Antibody Fv variants against ferrous iron transport protein A

The target is bacterial ferrous iron transport protein A: MGGPKTIALSSLSAGQRGVVRELQGGHRFISRLAVLGFTPGAEVLMVRNPGRGPLIVQVRDTRIALGQGEARRIFVSPSADGNRE

The starting Fv, numbered sequentially along each chain, is: VH: DVQLQESGPSLVKPSQTLSLTCSVTGDSIRYYFWSWIRKFPGNRLEYMGFVNYLGGTIYNPSLKSRISITRDTSKNQYYLDLNSVTTEDTATYYCANGALSYWGQGTLVTVSA VL: DIVLTQSPATLSVTPGNSVSLSCRASQSVWDLLHWYQQKSHESPRLLIKYTSERISGIPSRFSGSGSGTDFTLSINSVETEDFGMYFCQQGFQLPYTFGGGTKLEIK

Backbone model:
């Protein structure tokens, strides 16, 4: 397997980072997430992930609330650089 | 240390377009999300919308047909246009970052004949 | 839109006493509830994010609590510089919305 591993955004724990690789969903879903900054290549930081209910992801300087179902459709390559608050 | 400053006319006539500028110093606007908020007489705050780092926008549905938020990264400024104003658009207008943690000082715009 | 109802509308307090300000949401906003202070002729100042996380530089006499639909901002031993307006804001659903505010004034 030669490509980078991807996992659902919903699998990141608080403090972990990733790079968006793919979104799976319909036109409305993909368009809405793109305006919020979730496009392939975007760097993200998981701020809060309680495992149930909304999670909070930082894209640049802005924190975006997502449902668990939405975050399961956003696929990221995890990053080892997760020490920031 | 990011700083924001609103500018534009303080008086606008009904039916005209209210146009404001937010000048940002301390960092490039191309990298972040940028918001507009207004405060009506009587202390009611309304989130108006944002422009993201890719130029995409989201607007409060109550303003959707009248509002435009744009930016000029070469001037490090972003803008609010609100069309077809009425006296009910009289408010103090604030620019702010996406996290709403840095705010400009606010500018009062009065809509009056 | 999610409606945030703040109470009381006005709260008169003698400096040195403690107060609690209430914010109630029309539906659950989980912990995505933030508090701002606004003094006369100033812009809003973020005090507490995500219900209970105090912003750097904000005095420890400010604290937040709650979850879901019911939230409280507590000010322990109010100082004269604390008088002004206080707003809650939900960051759960666009458009973001603010409460109507609580005015904290000297008794």
């Amino acid at each position: 397997m030669g490509g980078p591993k991807t996992i659902a955004l919903s699998s990141l724990s608080a403090g972990q980072r990733g790079v968006v690789r793919e979104l799976q969903g319909g036109h409305r879903f993909i368009s809405r997430l793109a305006v919020l900054g979730f496009t392939p290549g975007a760097e993200v930081l998981m701020v809060r992930n309680p495992g149930r209910g909304p999670l909070i992801v930082q894209v640049r300087d802005t924190r975006i609330a997502l449902g668990q179902g939405e975050a399961r459709r956003i696929f990221v390559s995890p990053s080892a650089d997760g020490n920031r608050e | 240390d990011v700083q924001l400053q609103e500018s534009g006319p303080s008086l606008v006539k009904p039916s005209q377009t209210l146009s404001l500028t937010c000048s940002v110093t301390g960092d490039s606007i191309r990298y972040y999300f940028w918001s507009w908020i207004r405060k009506f007489p009587g202390n009611r705050l309304e989130y108006m919308g944002f422009v993201n780092y890719l130029g995409g926008t989201i607007y409060n549905p109550s303003l959707k047909s009248r509002i435009s938020i744009t930016r000029d990264t070469s001037k490090n400024q972003y803008y609010l246009d609100l069309n077809s104003v009425t006296t009910e658009d009289t408010a103090t207008y604030y620019c702010a970052n996406g996290a709403l943690s840095y705010w400009g000082q606010g500018t009062l715009v009065t809509v009056s004949a | 839109d999610i409606v945030l109802t703040q109470s009381p509308a006005t709260l008169s307090v003698t400096p040195g006493n403690s107060v609690s300000l209430s914010c109630r949401a029309s539906q659950s906003v989980w912990d995505l509830l933030h508090w701002y202070q606004q003094k006369s002729h100033e812009s809003p100042r973020l005090l507490i994010k995500y219900t209970s996380e105090r912003i750097s530089g904000i005095p420890s006499r400010f604290s937040g609590s709650g979850s879901g639909t019911d939230f409280t901002l507590s000010i322990n031993s109010v100082e004269t510089e604390d008088f002004g307006m206080y707003f809650c804001q939900q960051g759960f659903q666009l458009p973001y919305t603010f409460g109507g505010g609580t005015k904290l004034e000297i008794k």

Every structure and binding outcome here comes from a computed model of the interface, not from a measurement.

Variant 1. Heavy-chain Tyr53 to Asp, in CDR-H2, is computed to be strongly unfavorable relative to the parent, meaning the best design so far. The tyrosine hydrogen bonds to the backbone of target Gly37 and lies against Gly37, Val59 and Arg60. With Asp, the model finds no reliable binding arrangement. A short carboxylate probably cannot replace the ring's reach and surface, even with an arginine nearby.

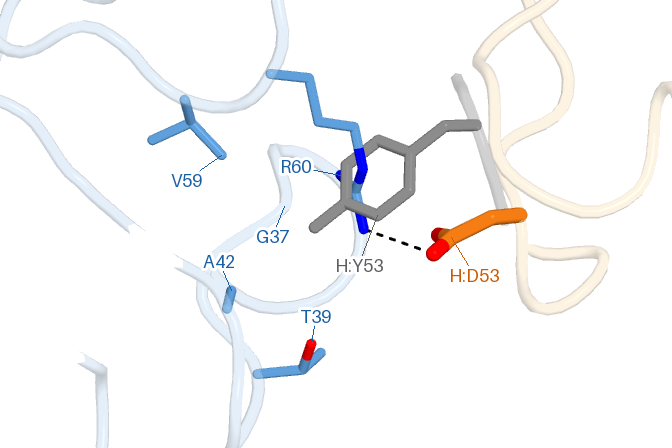
Heavy-chain Tyr53 to Asp, with the old side chain gray, the new one orange, and target residues including Gly37, Val59 and Arg60 blue. Here and below, any dashes link polar atoms that lie close in one sampled model; the text follows the consensus of the predictions, so the two can differ.

Variant 2. Heavy-chain Asn97 to Thr, in CDR-H3, is predicted to impair binding. The asparagine only grazes target Asp61, yet the variant cannot be placed with confidence. So small a contact does not explain the result, though a branched side chain here might disturb the loop's shape.

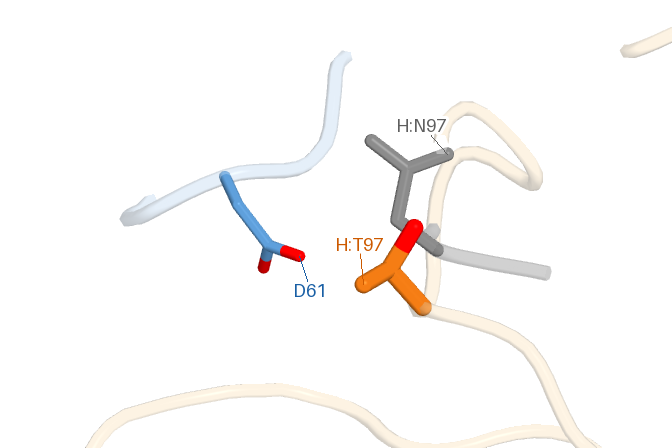
Heavy-chain Asn97 to Thr, shown with target Asp61.

Variant 3. Light-chain Tyr50 to Ala and light-chain Leu94 to Arg together are predicted to be severely damaging. In the parent, Tyr50 in CDR-L2 rests against target Arg63, while Leu94 in CDR-L3 just brushes target Leu36. The variant has no dependable modelled complex. Removing a ring from beside an arginine could be costly, as could putting a charge near a leucine, and the two effects cannot be separated.

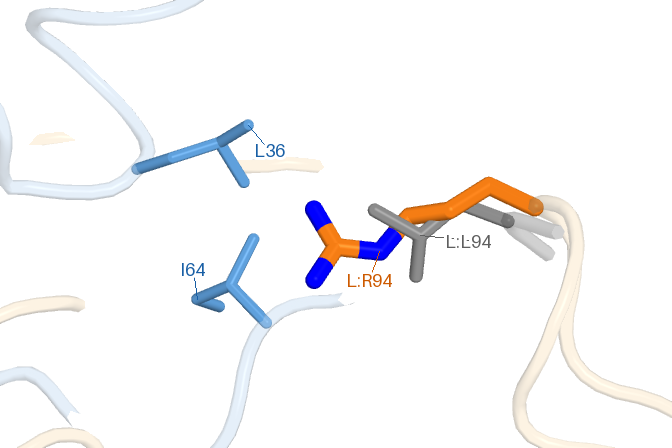
Light-chain Leu94 to Arg overlaid on the parent's pose, with target Leu36 and Ile64.

Variant 4. Heavy-chain Tyr53 to Arg is predicted to impair binding sharply. No convincing complex emerges to replace the tyrosine's contacts with target Gly37, Val59 and Arg60. Arginine has length and can donate hydrogen bonds, but it is flexible and would bring positive charge close to Arg60. Since both charges fare badly, the missing ring is the likelier common cause.

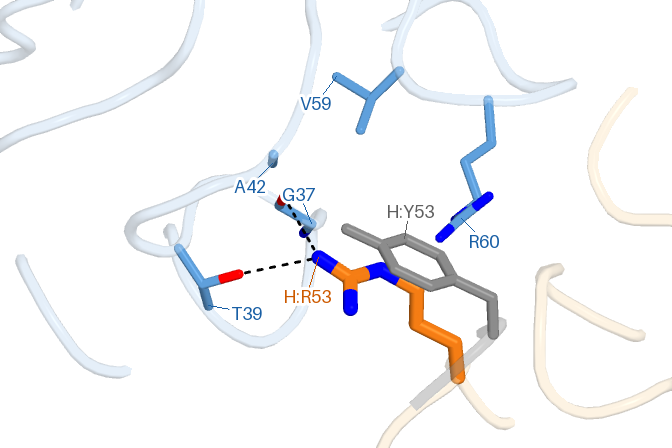
Heavy-chain Tyr53 to Arg, among target residues including Gly37, Val59 and Arg60.

Variant 5. Heavy-chain Phe33 to Thr, in CDR-H1, is computed to be highly unfavorable. The phenylalanine sits against target Leu36 and Thr62, and its backbone hydrogen bonds to target Asp61. With Thr, the binding pose is unresolved. The backbone groups remain available, so the loss of a large nonpolar side chain is the more plausible problem.

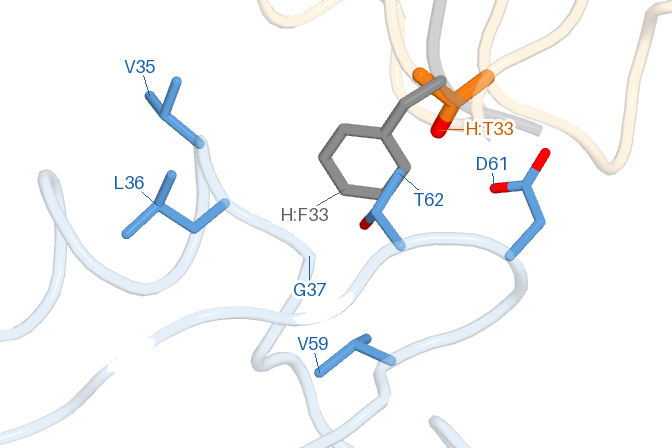
Heavy-chain Phe33 to Thr, with target residues including Leu36, Asp61 and Thr62.

Variant 6. Heavy-chain Tyr53 to Ile is predicted to be very damaging, again leaving no trustworthy pose. Isoleucine offers nonpolar surface to target Val59, but it has neither a flat face nor a hydroxyl for the backbone of target Gly37. Hydrophobicity alone seems insufficient, and the parent keeps its tyrosine.

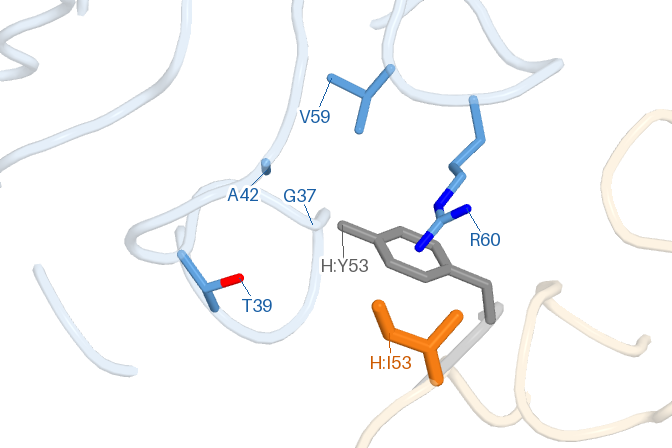
Heavy-chain Tyr53 to Ile, with target residues including Gly37, Val59 and Arg60.

Variant 7. Heavy-chain Tyr32 to Lys, combined with heavy-chain Gly56 to Leu, is predicted to improve binding. In CDR-H1, Lys32 lies against target Asp61 as the tyrosine did. Their charges are complementary, although no salt bridge is modelled. In CDR-H2, Gly56 hardly reached target Val35, whereas Leu56 covers both Ala34 and Val35, a natural match for these nonpolar helix residues. Neither mutation is tested alone, so the credit belongs to the pair, and both enter the new parent.

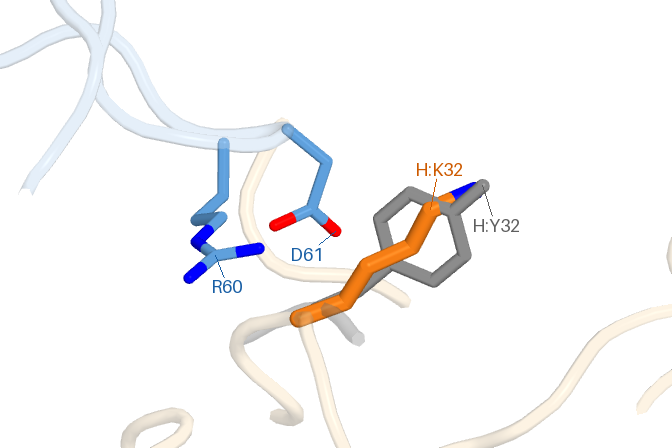
Heavy-chain Tyr32 to Lys, next to target Arg60 and Asp61.

Variant 8. Heavy-chain Leu54 to Arg, in CDR-H2, is predicted to be tolerated, with essentially no change. The leucine makes only glancing contact with target Ala34 and Thr39, and the arginine forms a hydrogen bond to Thr39. That bond may do no more than repay the cost of ordering a long side chain and displacing water. The mutation is not carried forward.

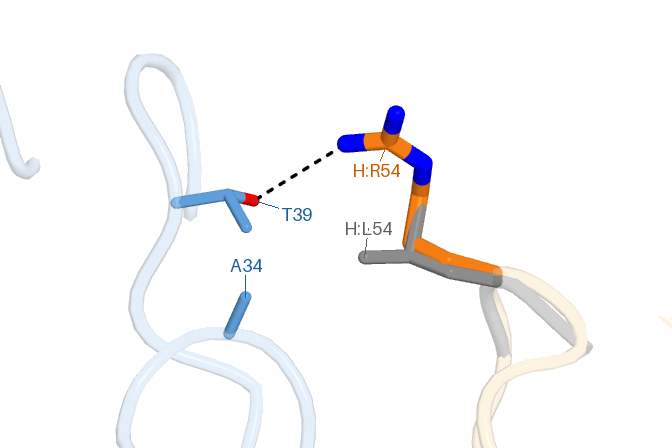
Heavy-chain Leu54 to Arg, beside target Ala34 and Thr39.

Variant 9. Heavy-chain Tyr53 to Asp, now on the parent carrying Lys32 and Leu56, is once more computed to be strongly unfavorable. The tyrosine still bonds to the backbone of target Gly37 and contacts Val59 and Arg60, and without it the model cannot settle on a complex. The gains from variant 7 apparently do not make this ring dispensable.

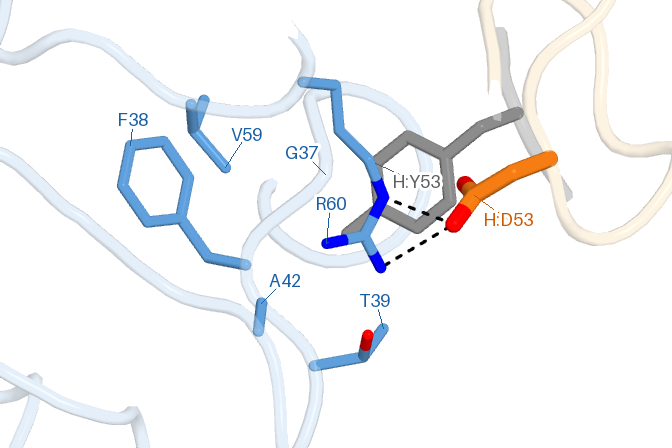
Heavy-chain Tyr53 to Asp, with surrounding target residues including Gly37, Phe38, Val59 and Arg60.

Variant 10. Light-chain Leu32 to Tyr plus light-chain Lys49 to Trp is predicted to impair binding. Leu32, in CDR-L1, contacts target Ile56. Tyr32 keeps that contact, adds Pro54 and Ala65, and hydrogen bonds to the backbone of Leu55. In the framework, Lys49 sat near the like charge of target Arg63, and Trp49 lies against that arginine instead. Both changes look attractive locally, so the contacts do not account for the decline.

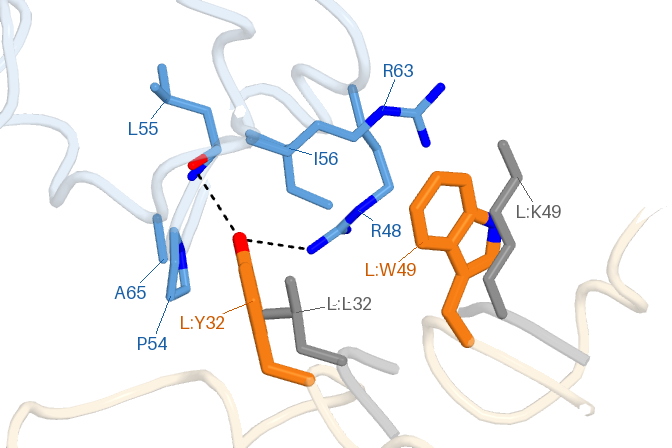
Light-chain Leu32 to Tyr and Lys49 to Trp, with target residues including Pro54, Leu55, Ile56, Arg63 and Ala65.

Variant 11. On its own, light-chain Leu32 to Tyr is predicted to be severely damaging. Where leucine rested on target Ile56, the tyrosine now gives no credible complex, perhaps because the larger ring is awkward to accommodate. Comparison with variant 10 suggests that Tyr32 is the liability and that Trp49 partly offsets it. Whether Trp49 would help alongside Leu32 is untested, and neither mutation is kept.

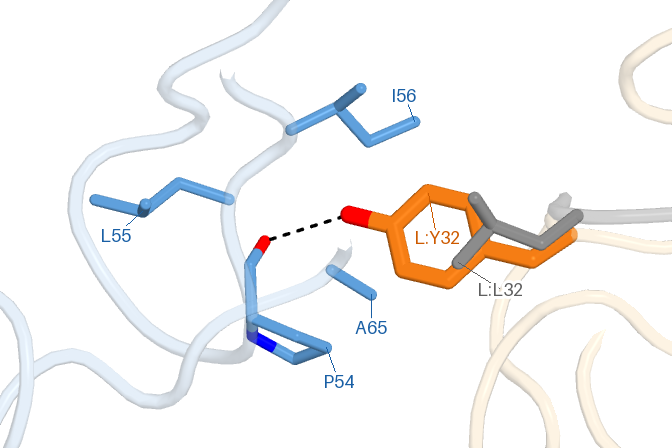
Light-chain Leu32 to Tyr, with target Pro54, Leu55, Ile56 and Ala65.

Variant 12. Heavy-chain Ile58 to Leu, in CDR-H2, is predicted to be advantageous. Both side chains contact target Val35. Elsewhere, light-chain Phe92 gains contact with target Ala65, and heavy-chain Tyr31 stops packing against target Arg60. Moving the branch point may let the Fv sit a little differently while keeping Val35 covered, but the contacts give no clear explanation. Leu58 joins the parent.

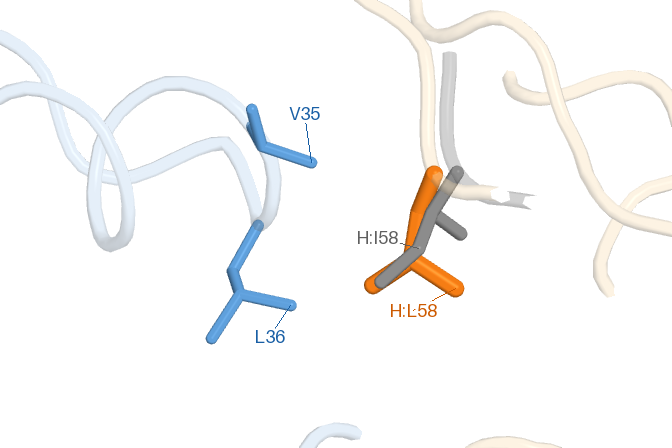
Heavy-chain Ile58 to Leu, beside target Val35 and Leu36.

Variant 13. Heavy-chain Asn52 to Leu with light-chain Tyr96 to Arg is computed to be very unfavorable. Asn52, in CDR-H2, hydrogen bonds to the backbone of target Ala34 and Val35, while Tyr96, in CDR-L3, lies at the fringe of target Thr62 and Arg63. The variant's pose is uncertain. Leucine cannot make those hydrogen bonds, and Arg96 could repel Arg63, so either or both may be responsible.

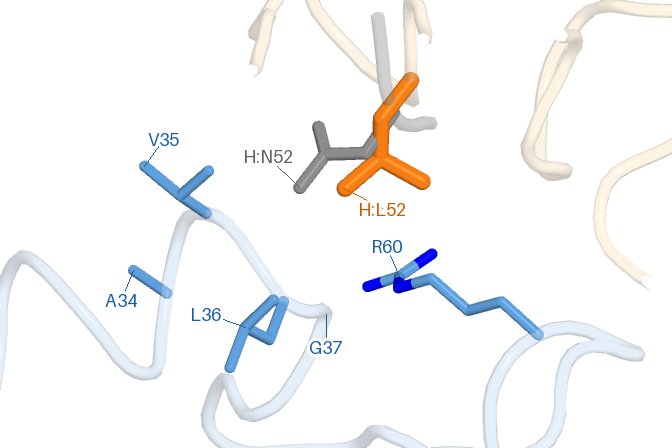
Heavy-chain Asn52 to Leu, with target residues including Ala34, Val35 and Leu36.

Variant 14. Heavy-chain Gly98 to Arg, in CDR-H3, is predicted to improve binding. The glycine scarcely met target Asp61 and Thr62. The arginine forms a salt bridge with Asp61, hydrogen bonds to the backbone of target Leu36 and Val59, and lies along Thr62. A guanidinium group suits this combination of an acid and backbone oxygens, which probably explains the gain. Nearby contacts also shift: heavy-chain Ala99 now touches Asp61 and bonds to it through its backbone, while heavy-chain Lys32 and Phe33 lose their interactions with it. At target Thr39, heavy-chain Tyr53 gains a hydrogen bond and heavy-chain Leu54 loses contact. This variant becomes the parent.

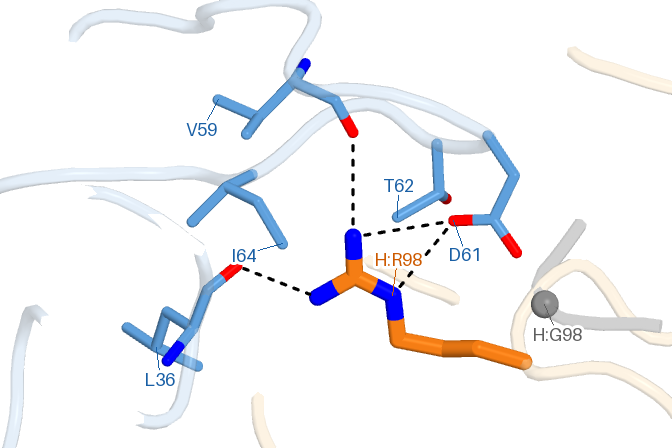
Heavy-chain Gly98 to Arg, with target residues including Leu36, Val59, Asp61 and Thr62.

Variant 15. Heavy-chain Phe33 to Tyr together with light-chain Leu32 to Glu is predicted to impair binding greatly. In this parent, Phe33 contacts target Leu36, Gly37 and Arg60, and Leu32 contacts target Ile56 and Arg63. The variant yields no reliable complex. The added hydroxyl may lack room or a partner, and glutamate, though complementary to Arg63, is a poor neighbor for Ile56. Neither mutation can be singled out.

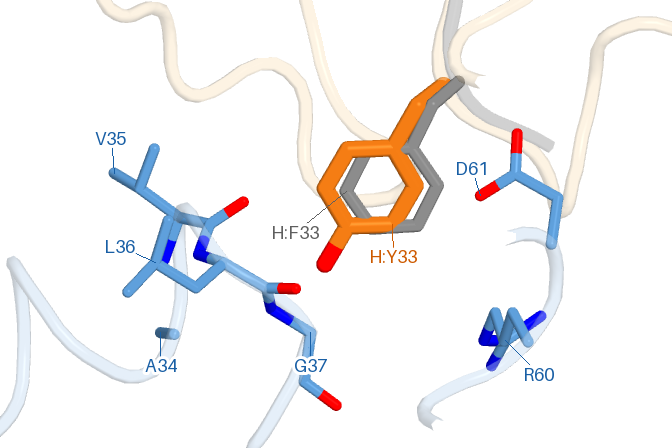
Heavy-chain Phe33 to Tyr overlaid on the parent's pose, with target residues including Leu36, Gly37 and Arg60.

Variant 16. Light-chain Leu32 to Arg is computed to be strongly unfavorable. The arginine still touches target Ile56 but loses the leucine's contact with target Arg63, possibly through charge repulsion. Heavy-chain Tyr31 trades its backbone hydrogen bond to target Arg60 for packing, heavy-chain Phe33 loses Arg60, and heavy-chain Tyr53 loses its bond to target Thr39. New contacts from heavy-chain Lys32 to target Asp61 and light-chain Trp30 to target Gly53 do not compensate. Taken with the Tyr and Glu variants, this suggests that the site prefers a compact nonpolar side chain.

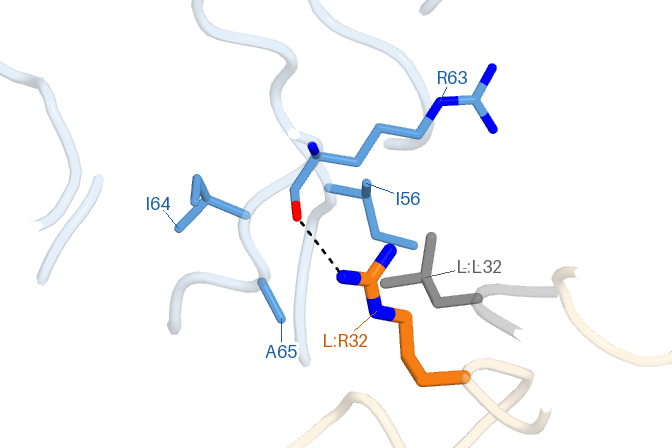
Light-chain Leu32 to Arg, with target Ile56, Arg63, Ile64 and Ala65.

The best design overall is variant 14, which carries heavy-chain Tyr32 to Lys, Gly56 to Leu, Ile58 to Leu and Gly98 to Arg with the original light chain. Its interface is confidently modelled, and its predicted binding is far better than that of the starting Fv.

Its sequence is: VH: DVQLQESGPSLVKPSQTLSLTCSVTGDSIRYKFWSWIRKFPGNRLEYMGFVNYLGLTLYNPSLKSRISITRDTSKNQYYLDLNSVTTEDTATYYCANRALSYWGQGTLVTVSA VL: DIVLTQSPATLSVTPGNSVSLSCRASQSVWDLLHWYQQKSHESPRLLIKYTSERISGIPSRFSGSGSGTDFTLSINSVETEDFGMYFCQQGFQLPYTFGGGTKLEIK

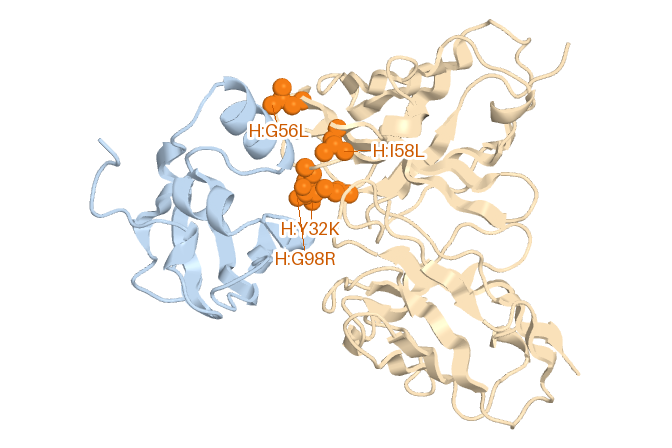
The whole final complex, with the target pale blue, the binder pale orange, and side chains that differ from the start as orange spheres.

Against this target, the predictions favor nonpolar cover for the helix at Ala34 to Leu36, supplied by heavy-chain Phe33, Phe50, Leu56 and Leu58. They also favor hydrogen bonds to the adjacent backbone, from a small amide at heavy-chain 52 and a tyrosine at heavy-chain 53, whose ring lies over target Gly37 and Arg60. Target Asp61 is well served by an arginine at heavy-chain 98, which also reaches the backbone of target Leu36 and Val59.

On the light-chain side, the favored arrangement has a leucine at 32 against target Ile56 and Arg63, with Tyr50 and Glu53 also engaging Arg63, and Trp30 and Phe92 covering target Pro54. Of these, only Leu32 is probed by single mutations.

The predictions argue against charged or aliphatic replacements for heavy-chain Tyr53, a small polar residue at heavy-chain 33, Thr at heavy-chain 97, and bulky or charged residues at light-chain 32. Extra contacts alone are a poor guide, since the added hydrogen bond from heavy-chain 54 brings no computed benefit, and Tyr at light-chain 32 touches more of the target in a variant predicted to bind less well.